Substitutions in a minibinder against a bacterial AIG2-like protein

The starting design is a 69-residue, three-helix minibinder set against a bacterial gamma-glutamylcyclotransferase AIG2-like domain-containing protein.

Target sequence: MESLFVYGTLGPGRPNAYILEKIGGAWREGHVAGYLINEGWGAEMGYPGIILDNSGNCVQGFLFTSENLQRHWDVLDEFEGSQYERVPVIVTTDDGETVSSCIYMLKNNGFKPVK

Starting design: MSLLEAKRRFVRIFKERYKAGEKFSRRDLQHIIEVAEQIGDEEFAKIMKRLARKRERMINRKLEELLNQ

Predicted structure:
Amino acid sequence: MESLFVYGTLGPGRPNAYILEKIGGAWREGHVAGYLINEGWGAEMGYPGIILDNSGNCVQGFLFTSENLQRHWDVLDEFEGSQYERVPVIVTTDDGETVSSCIYMLKNNGFKPVK
Amino acid sequence: MSLLEAKRRFVRIFKERYKAGEKFSRRDLQHIIEVAEQIGDEEFAKIMKRLARKRERMINRKLEELLNQ
Repeated sequence: MESLFVYGTLGPGRPNAYILEKIGGAWREGHVAGYLINEGWGAEMGYPGIILDNSGNCVQGFLFTSENLQRHWDVLDEFEGSQYERVPVIVTTDDGETVSSCIYMLKNNGFKPVK
Repeated sequence: MSLLEAKRRFVRIFKERYKAGEKFSRRDLQHIIEVAEQIGDEEFAKIMKRLARKRERMINRKLEELLNQ
């Protein structure tokens, strides 16, 4: 039994929700600690995503838990692409439980914001 | 730089990367489409949507193969 925390287009009702719907599993609402990056920040870097940080904000999302995740990680990694990496994260569910999960966060490419 | 100017620069960069032969993930294509539409670049959005449909079909085939094992 493995879990994936999603905070973008893989989520319920979002354009790429079909992927996890086909994999099949259970959803819980929750959050992780970090910062969301959107397209308006660092245009040359341009990709939206999370940077994990224990001192960061509560980033709301969904915890997906499934027996099927282990055999689908390669497909999920392909969907996410080379700009993101799958890393461990601790999710706090809305009812207060802490759960070990995976998350796709933005890779650090060494660039500073241009200003 | 305004948000609109940043979005225009984003699309310009990705046009150059596309011309250079870069392959984009389905997640990246979704983001590129959204920004292209927000700045009104319908021609580039259409190209990216075609690529996104191809990626989606490939992902669906792989998902179906894994479910049938």

The binder's first helix lies along the target loop from Glu39 to Pro48. The second reaches between that loop and target Phe79 and Glu80, while the third rests on a helical face that includes target Tyr18, Ile19, Lys22, Val75 and Glu78. All structures and binding outcomes here are computed predictions, not measurements.

1. E56Y replaces a glutamate in the binder's third helix that lies against target Tyr18. The variant ranks far worse than the start and cannot be placed reliably on the target. A second aromatic ring may fit poorly beside Tyr18.

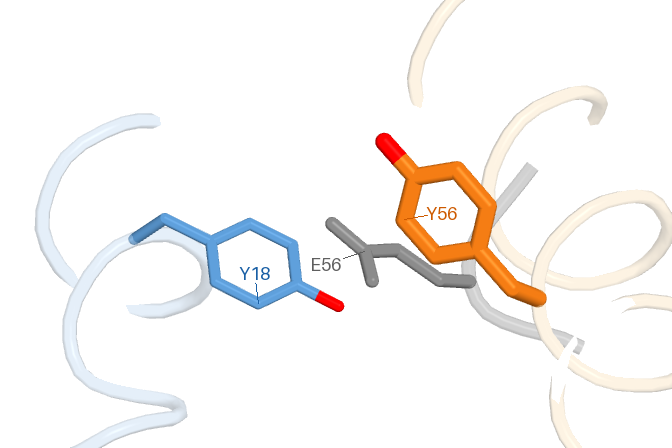
E56Y beside target Tyr18, with the old side chain gray, the new one orange and the target's residues blue. These views use one predicted model apiece and draw its polar contacts as dashes; the discussion ignores those that don't recur across predictions.

2. L66F enlarges a leucine near the binder's C-terminus that rests on target His72. The substitution is predicted to be harmful, and no dependable binding mode emerges. Perhaps this edge of the site lacks room for a rigid ring.

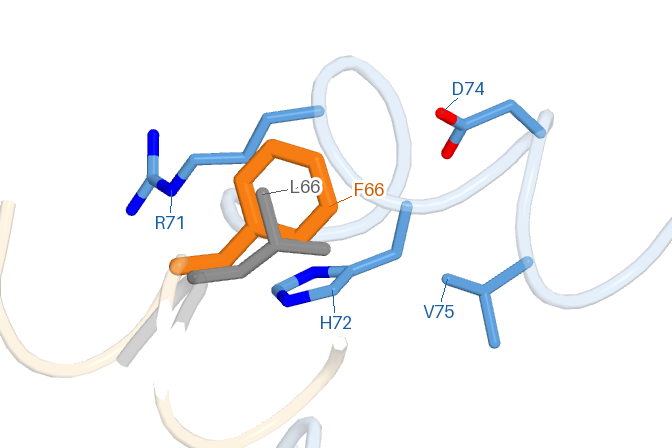
L66F with target Arg71, His72, Asp74 and Val75.

3. L63W/L66A changes binder Leu63, nestled among target Ile19, Lys22, Ile23 and Val75, along with the leucine on target His72. Predicted binding is much weaker, and the placement is uncertain. Tryptophan could overfill the hydrophobic patch, though the surface lost with alanine may also matter.

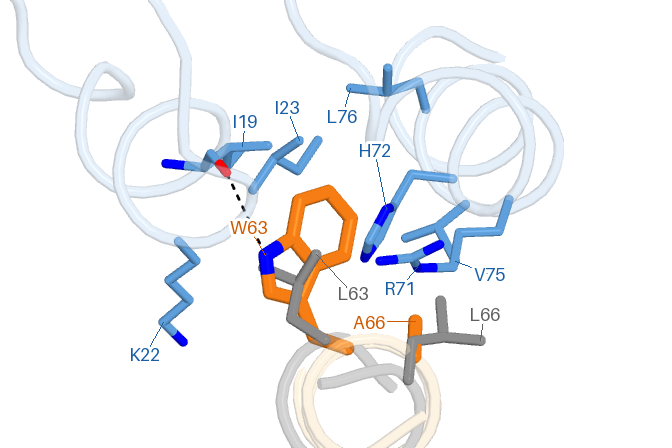
L63W/L66A with target Ile19, Lys22, Ile23, His72 and Val75.

4. E64D shortens the binder glutamate that forms a salt bridge with target Lys22. It ranks better and becomes the running best. Aspartate keeps the bridge, and far away binder Phe10 picks up target Ala43. A less flexible side chain may pair at lower entropic cost, but the contacts offer no clear explanation.

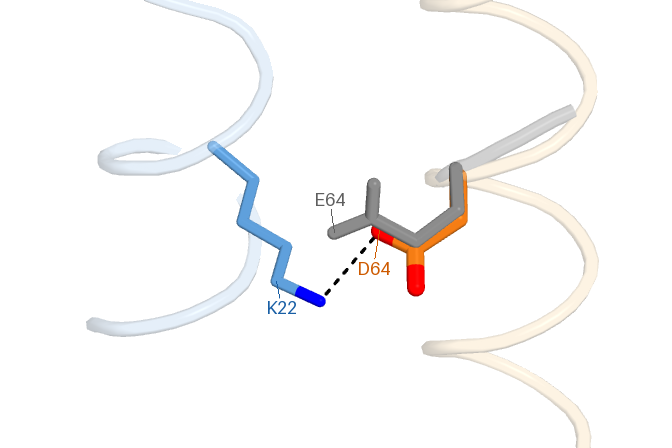
E64D beside target Lys22.

5. R17M/S25Y alters binder Arg17, which grazes target Tyr47, and binder Ser25, a loop residue hydrogen-bonded to the backbone of target Phe79 and Glu80. The pair is computed to be strongly unfavorable, with no trustworthy arrangement of the complex. Tyrosine probably cannot reproduce serine's close approach to the backbone, although neither substitution is tested alone.

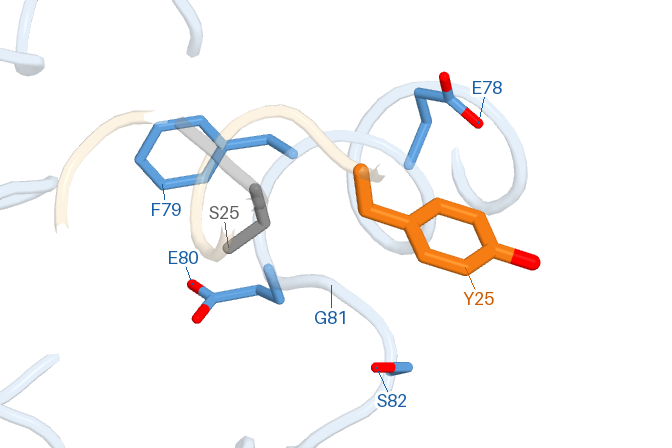
S25Y with the target stretch from Glu78 to Ser82.

6. R27H/I59V shortens two binder side chains. Arg27 hydrogen-bonds to target Tyr7, pairs with Glu80 and lies against Phe79 and Tyr84; binder Ile59 touches target Ile19 and Phe79. This variant is expected to be a much weaker binder, and its position is unresolved. Histidine likely lacks arginine's reach and charge, while valine may loosen the hydrophobic packing.

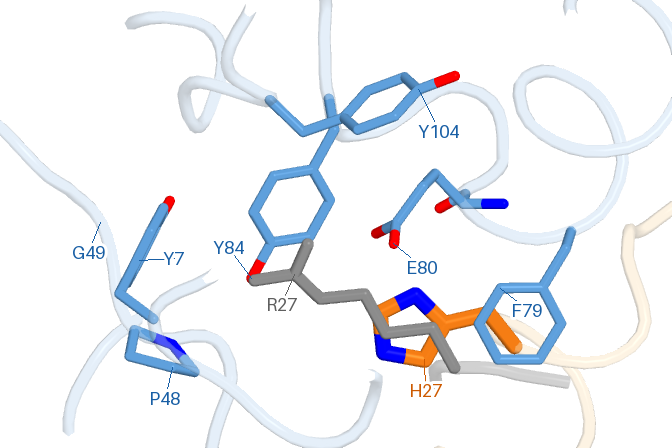
R27H with target Tyr7, Pro48, Phe79, Glu80, Tyr84 and Tyr104.

7. E56L puts an aliphatic side chain in place of the binder glutamate against target Tyr18. It ranks far below the running best, without a reliable placement. Since tyrosine and leucine both fare badly, the position seems to need something the carboxylate supplies beyond packing surface.

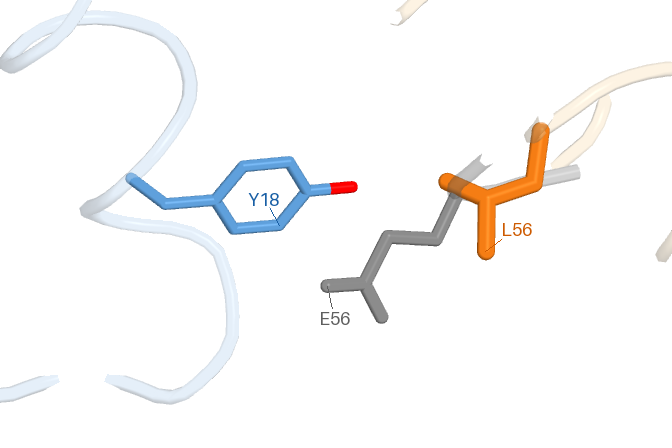
E56L beside target Tyr18.

8. K62E reverses the charge of a binder lysine that lies across target Val75 and forms a salt bridge with Glu78. The substitution is predicted to be very harmful. No convincing complex results, but repulsion from target Glu78 is a plausible cause.

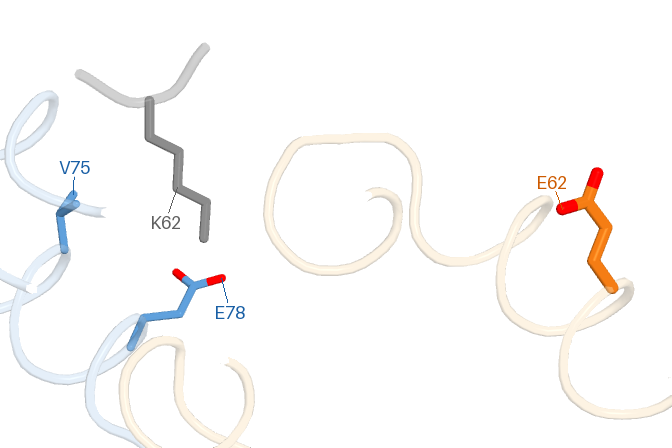
K62E laid onto the earlier design's pose, with target Val75 and Glu78.

9. R26L/D28E changes two residues in the binder's second helix: Arg26, which hydrogen-bonds to target Asn16 and leans on Phe79, and Asp28, which touches target Tyr47. Predicted binding is much stronger, and both substitutions join E64D in the running best. Leucine keeps the Phe79 contact, glutamate hydrogen-bonds to target Tyr47 and Gln83, and the first helix gains contact with target Met45 while losing a salt bridge to Glu44. The longer acid's reach and a nonpolar partner for Phe79 may both contribute.

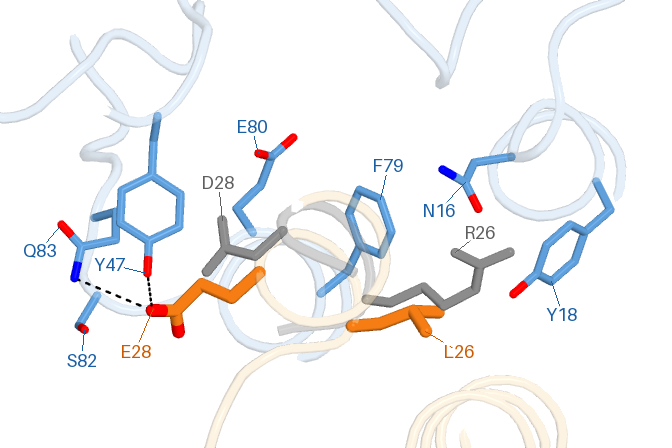
R26L/D28E with target Asn16, Tyr47, Phe79 and Gln83.

10. H31S/L63I replaces binder His31, which hydrogen-bonds to the target Gly46 backbone and covers Tyr47 and Pro48, and the leucine in the patch around target Ile23. The variant ranks worse. Serine retains only Tyr47, and isoleucine trades target Ile23 for His72. Either reduced coverage of the loop or a poorer fit of the branched side chain could be responsible.

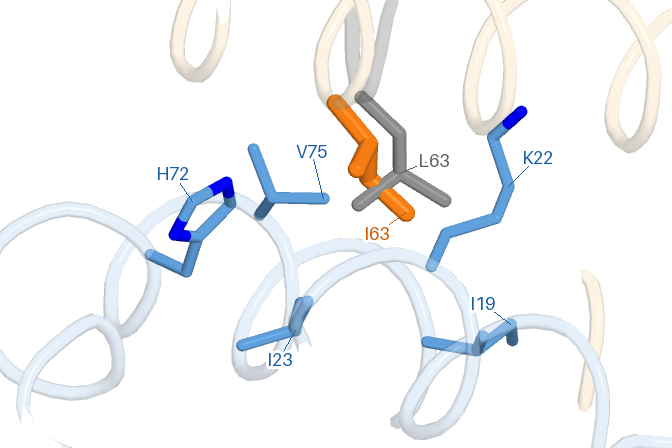
L63I with target Ile19, Lys22, Ile23, His72 and Val75.

11. L66N swaps the binder leucine on target His72 for a polar residue of similar size. It is predicted to be harmless, ranking about level, and is not carried forward. Asparagine still meets His72 and adds a hydrogen bond to the target Arg71 backbone. Size seems to matter more here than hydrophobicity.

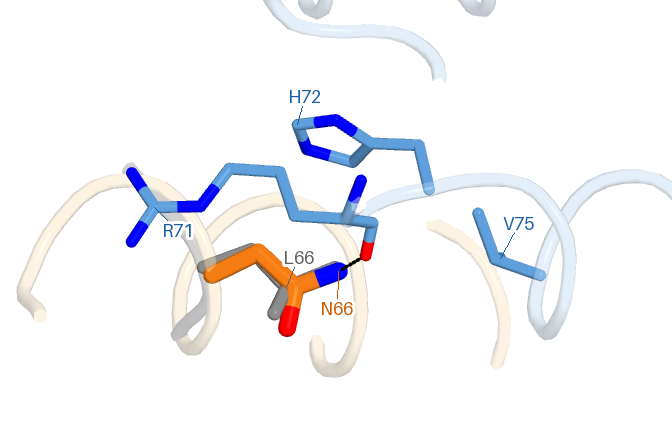
L66N with target Arg71, His72 and Val75.

12. F10M/H31Y changes binder Phe10, which sits on target Met45 and Tyr47, and the histidine bonded to the target Gly46 backbone. Predicted binding is essentially unchanged, so the running best stays. Methionine only brushes the loop, while tyrosine covers target Tyr47 and Pro48 without the backbone bond. The substitutions may each be neutral or may offset one another.

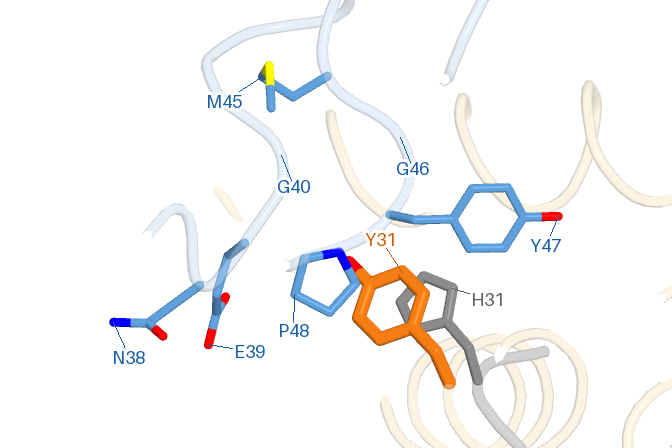
H31Y with target Glu39, Met45, Gly46, Tyr47 and Pro48.

13. F10Y adds a hydroxyl to the binder ring resting on target Met45 and Tyr47. This is computed to be unfavorable. The ring keeps Met45 but loses Tyr47, and the second helix loses hydrogen bonds to target Gln83 and Gly46. The hydroxyl may disturb how both helices sit against the loop.

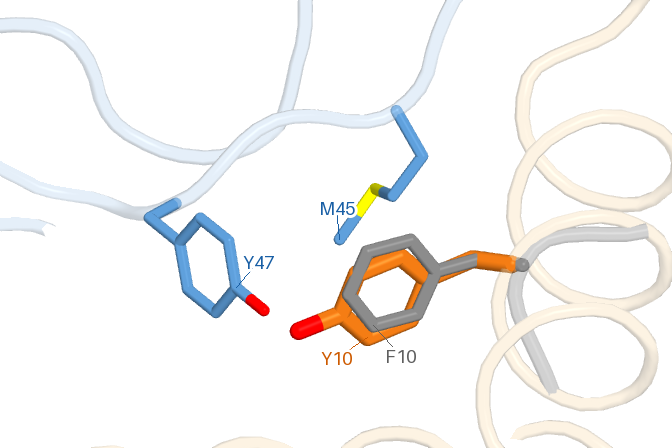
F10Y with target Met45 and Tyr47.

14. F10Y/E28D combines that same ring substitution with a shortening of binder Glu28, which hydrogen-bonds to target Tyr47 and Gln83. The variant is expected to be a weaker binder than the running best. Both new side chains make only glancing contact. Aspartate appears too short for those bonds, but F10Y is unfavorable by itself, so the acid's share is unclear.

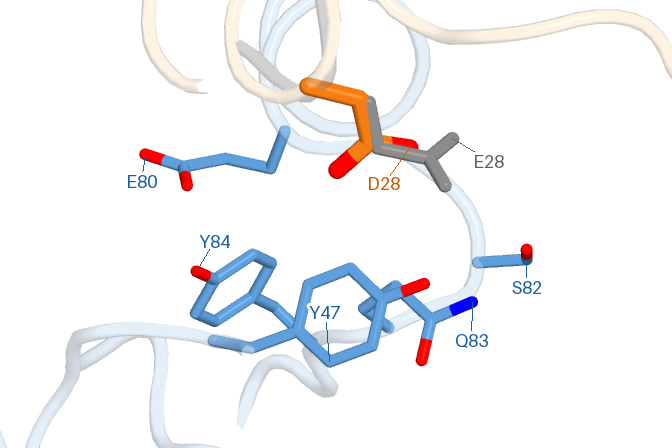
E28D with target Tyr47, Glu80, Ser82, Gln83 and Tyr84.

15. F14I/H31Y replaces binder Phe14, which skims target Tyr47, and the histidine over target Gly46, Tyr47 and Pro48. The pair is predicted to be helpful, and both enter the running best. Isoleucine remains peripheral, tyrosine spans target Met45, Tyr47 and Pro48, and binder Glu28 shifts its hydrogen bonds to the backbone of target Ser82 and Gln83. Broader loop coverage may help, but H31Y gave no net gain alongside F10M, so its neighbors probably matter.

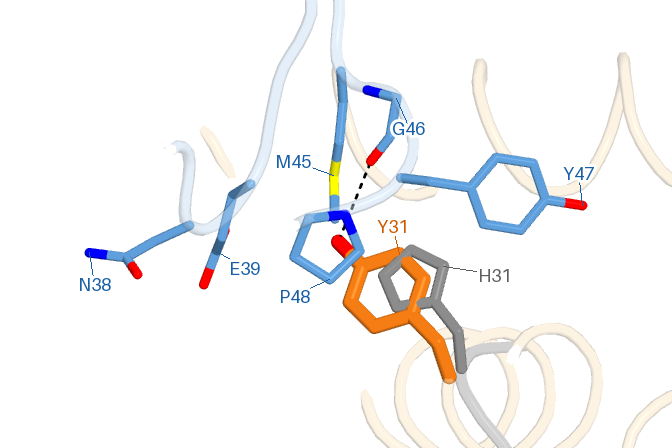
H31Y with target Asn38, Glu39 and Met45 through Pro48.

16. N60L/K62L removes the binder asparagine hydrogen-bonded to target Lys22 and the lysine paired with target Glu78. The variant ranks about the same and is not kept. Leu60 lies against target Tyr18 and Lys22, binder Leu62 retains target Val75, and binder Arg55 takes over the salt bridge. That compensation may explain why a neutral residue at 62 is tolerated here when an acid was not.

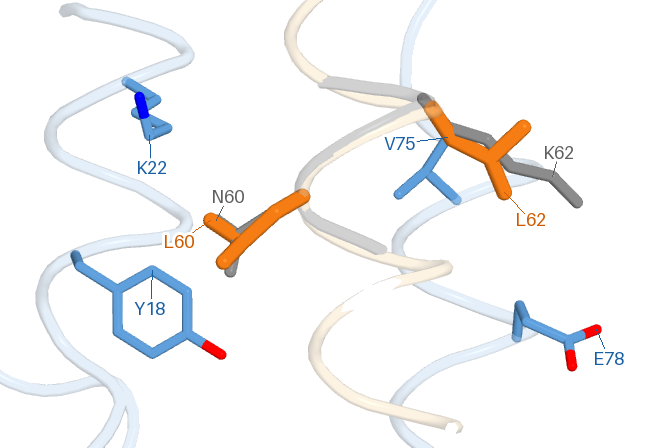
N60L/K62L with target Tyr18, Lys22, Val75 and Glu78.

The best design overall carries F14I/R26L/D28E/H31Y/E64D. It ranks far better than the start, and its interface is predicted with confidence.

Final design: MSLLEAKRRFVRIIKERYKAGEKFSLRELQYIIEVAEQIGDEEFAKIMKRLARKRERMINRKLDELLNQ

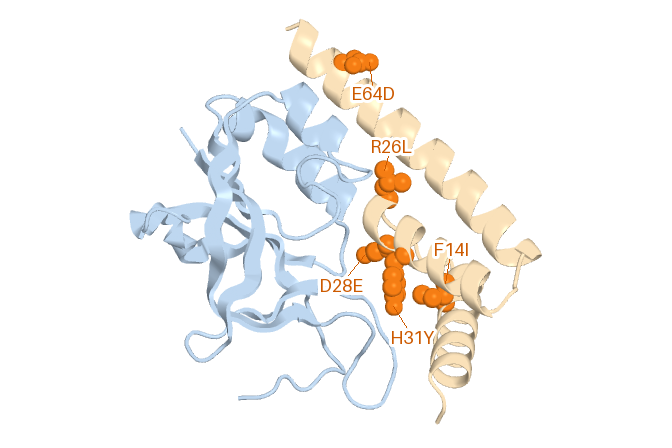
The final complex, with the target pale blue, the binder pale orange and side chains that differ from the start as orange spheres.

The predictions favor a binder with a polar center flanked by closely fitted nonpolar contacts. At the center, they favor a small hydrogen-bonding residue at binder position 25, arginine at 27 to reach target Tyr7 and Glu80, and leucine at 26 with glutamate at 28, facing target Phe79 and Gln83 respectively. Over the target's Met45 to Pro48 loop, the preferred combination is binder Phe10 and Tyr31, accompanied by Ile14. Several of these preferences rest on paired substitutions.

On the target's helical face, the favored design places aliphatic Ile59 and Leu63 in the hydrophobic patch, glutamate at 56 to hydrogen-bond with target Tyr18, and aspartate at 64 beside target Lys22. The predictions argue against an acid at binder position 62, tyrosine or leucine at 56, a ring hydroxyl at 10, and aromatic bulk at 66 and probably at 63.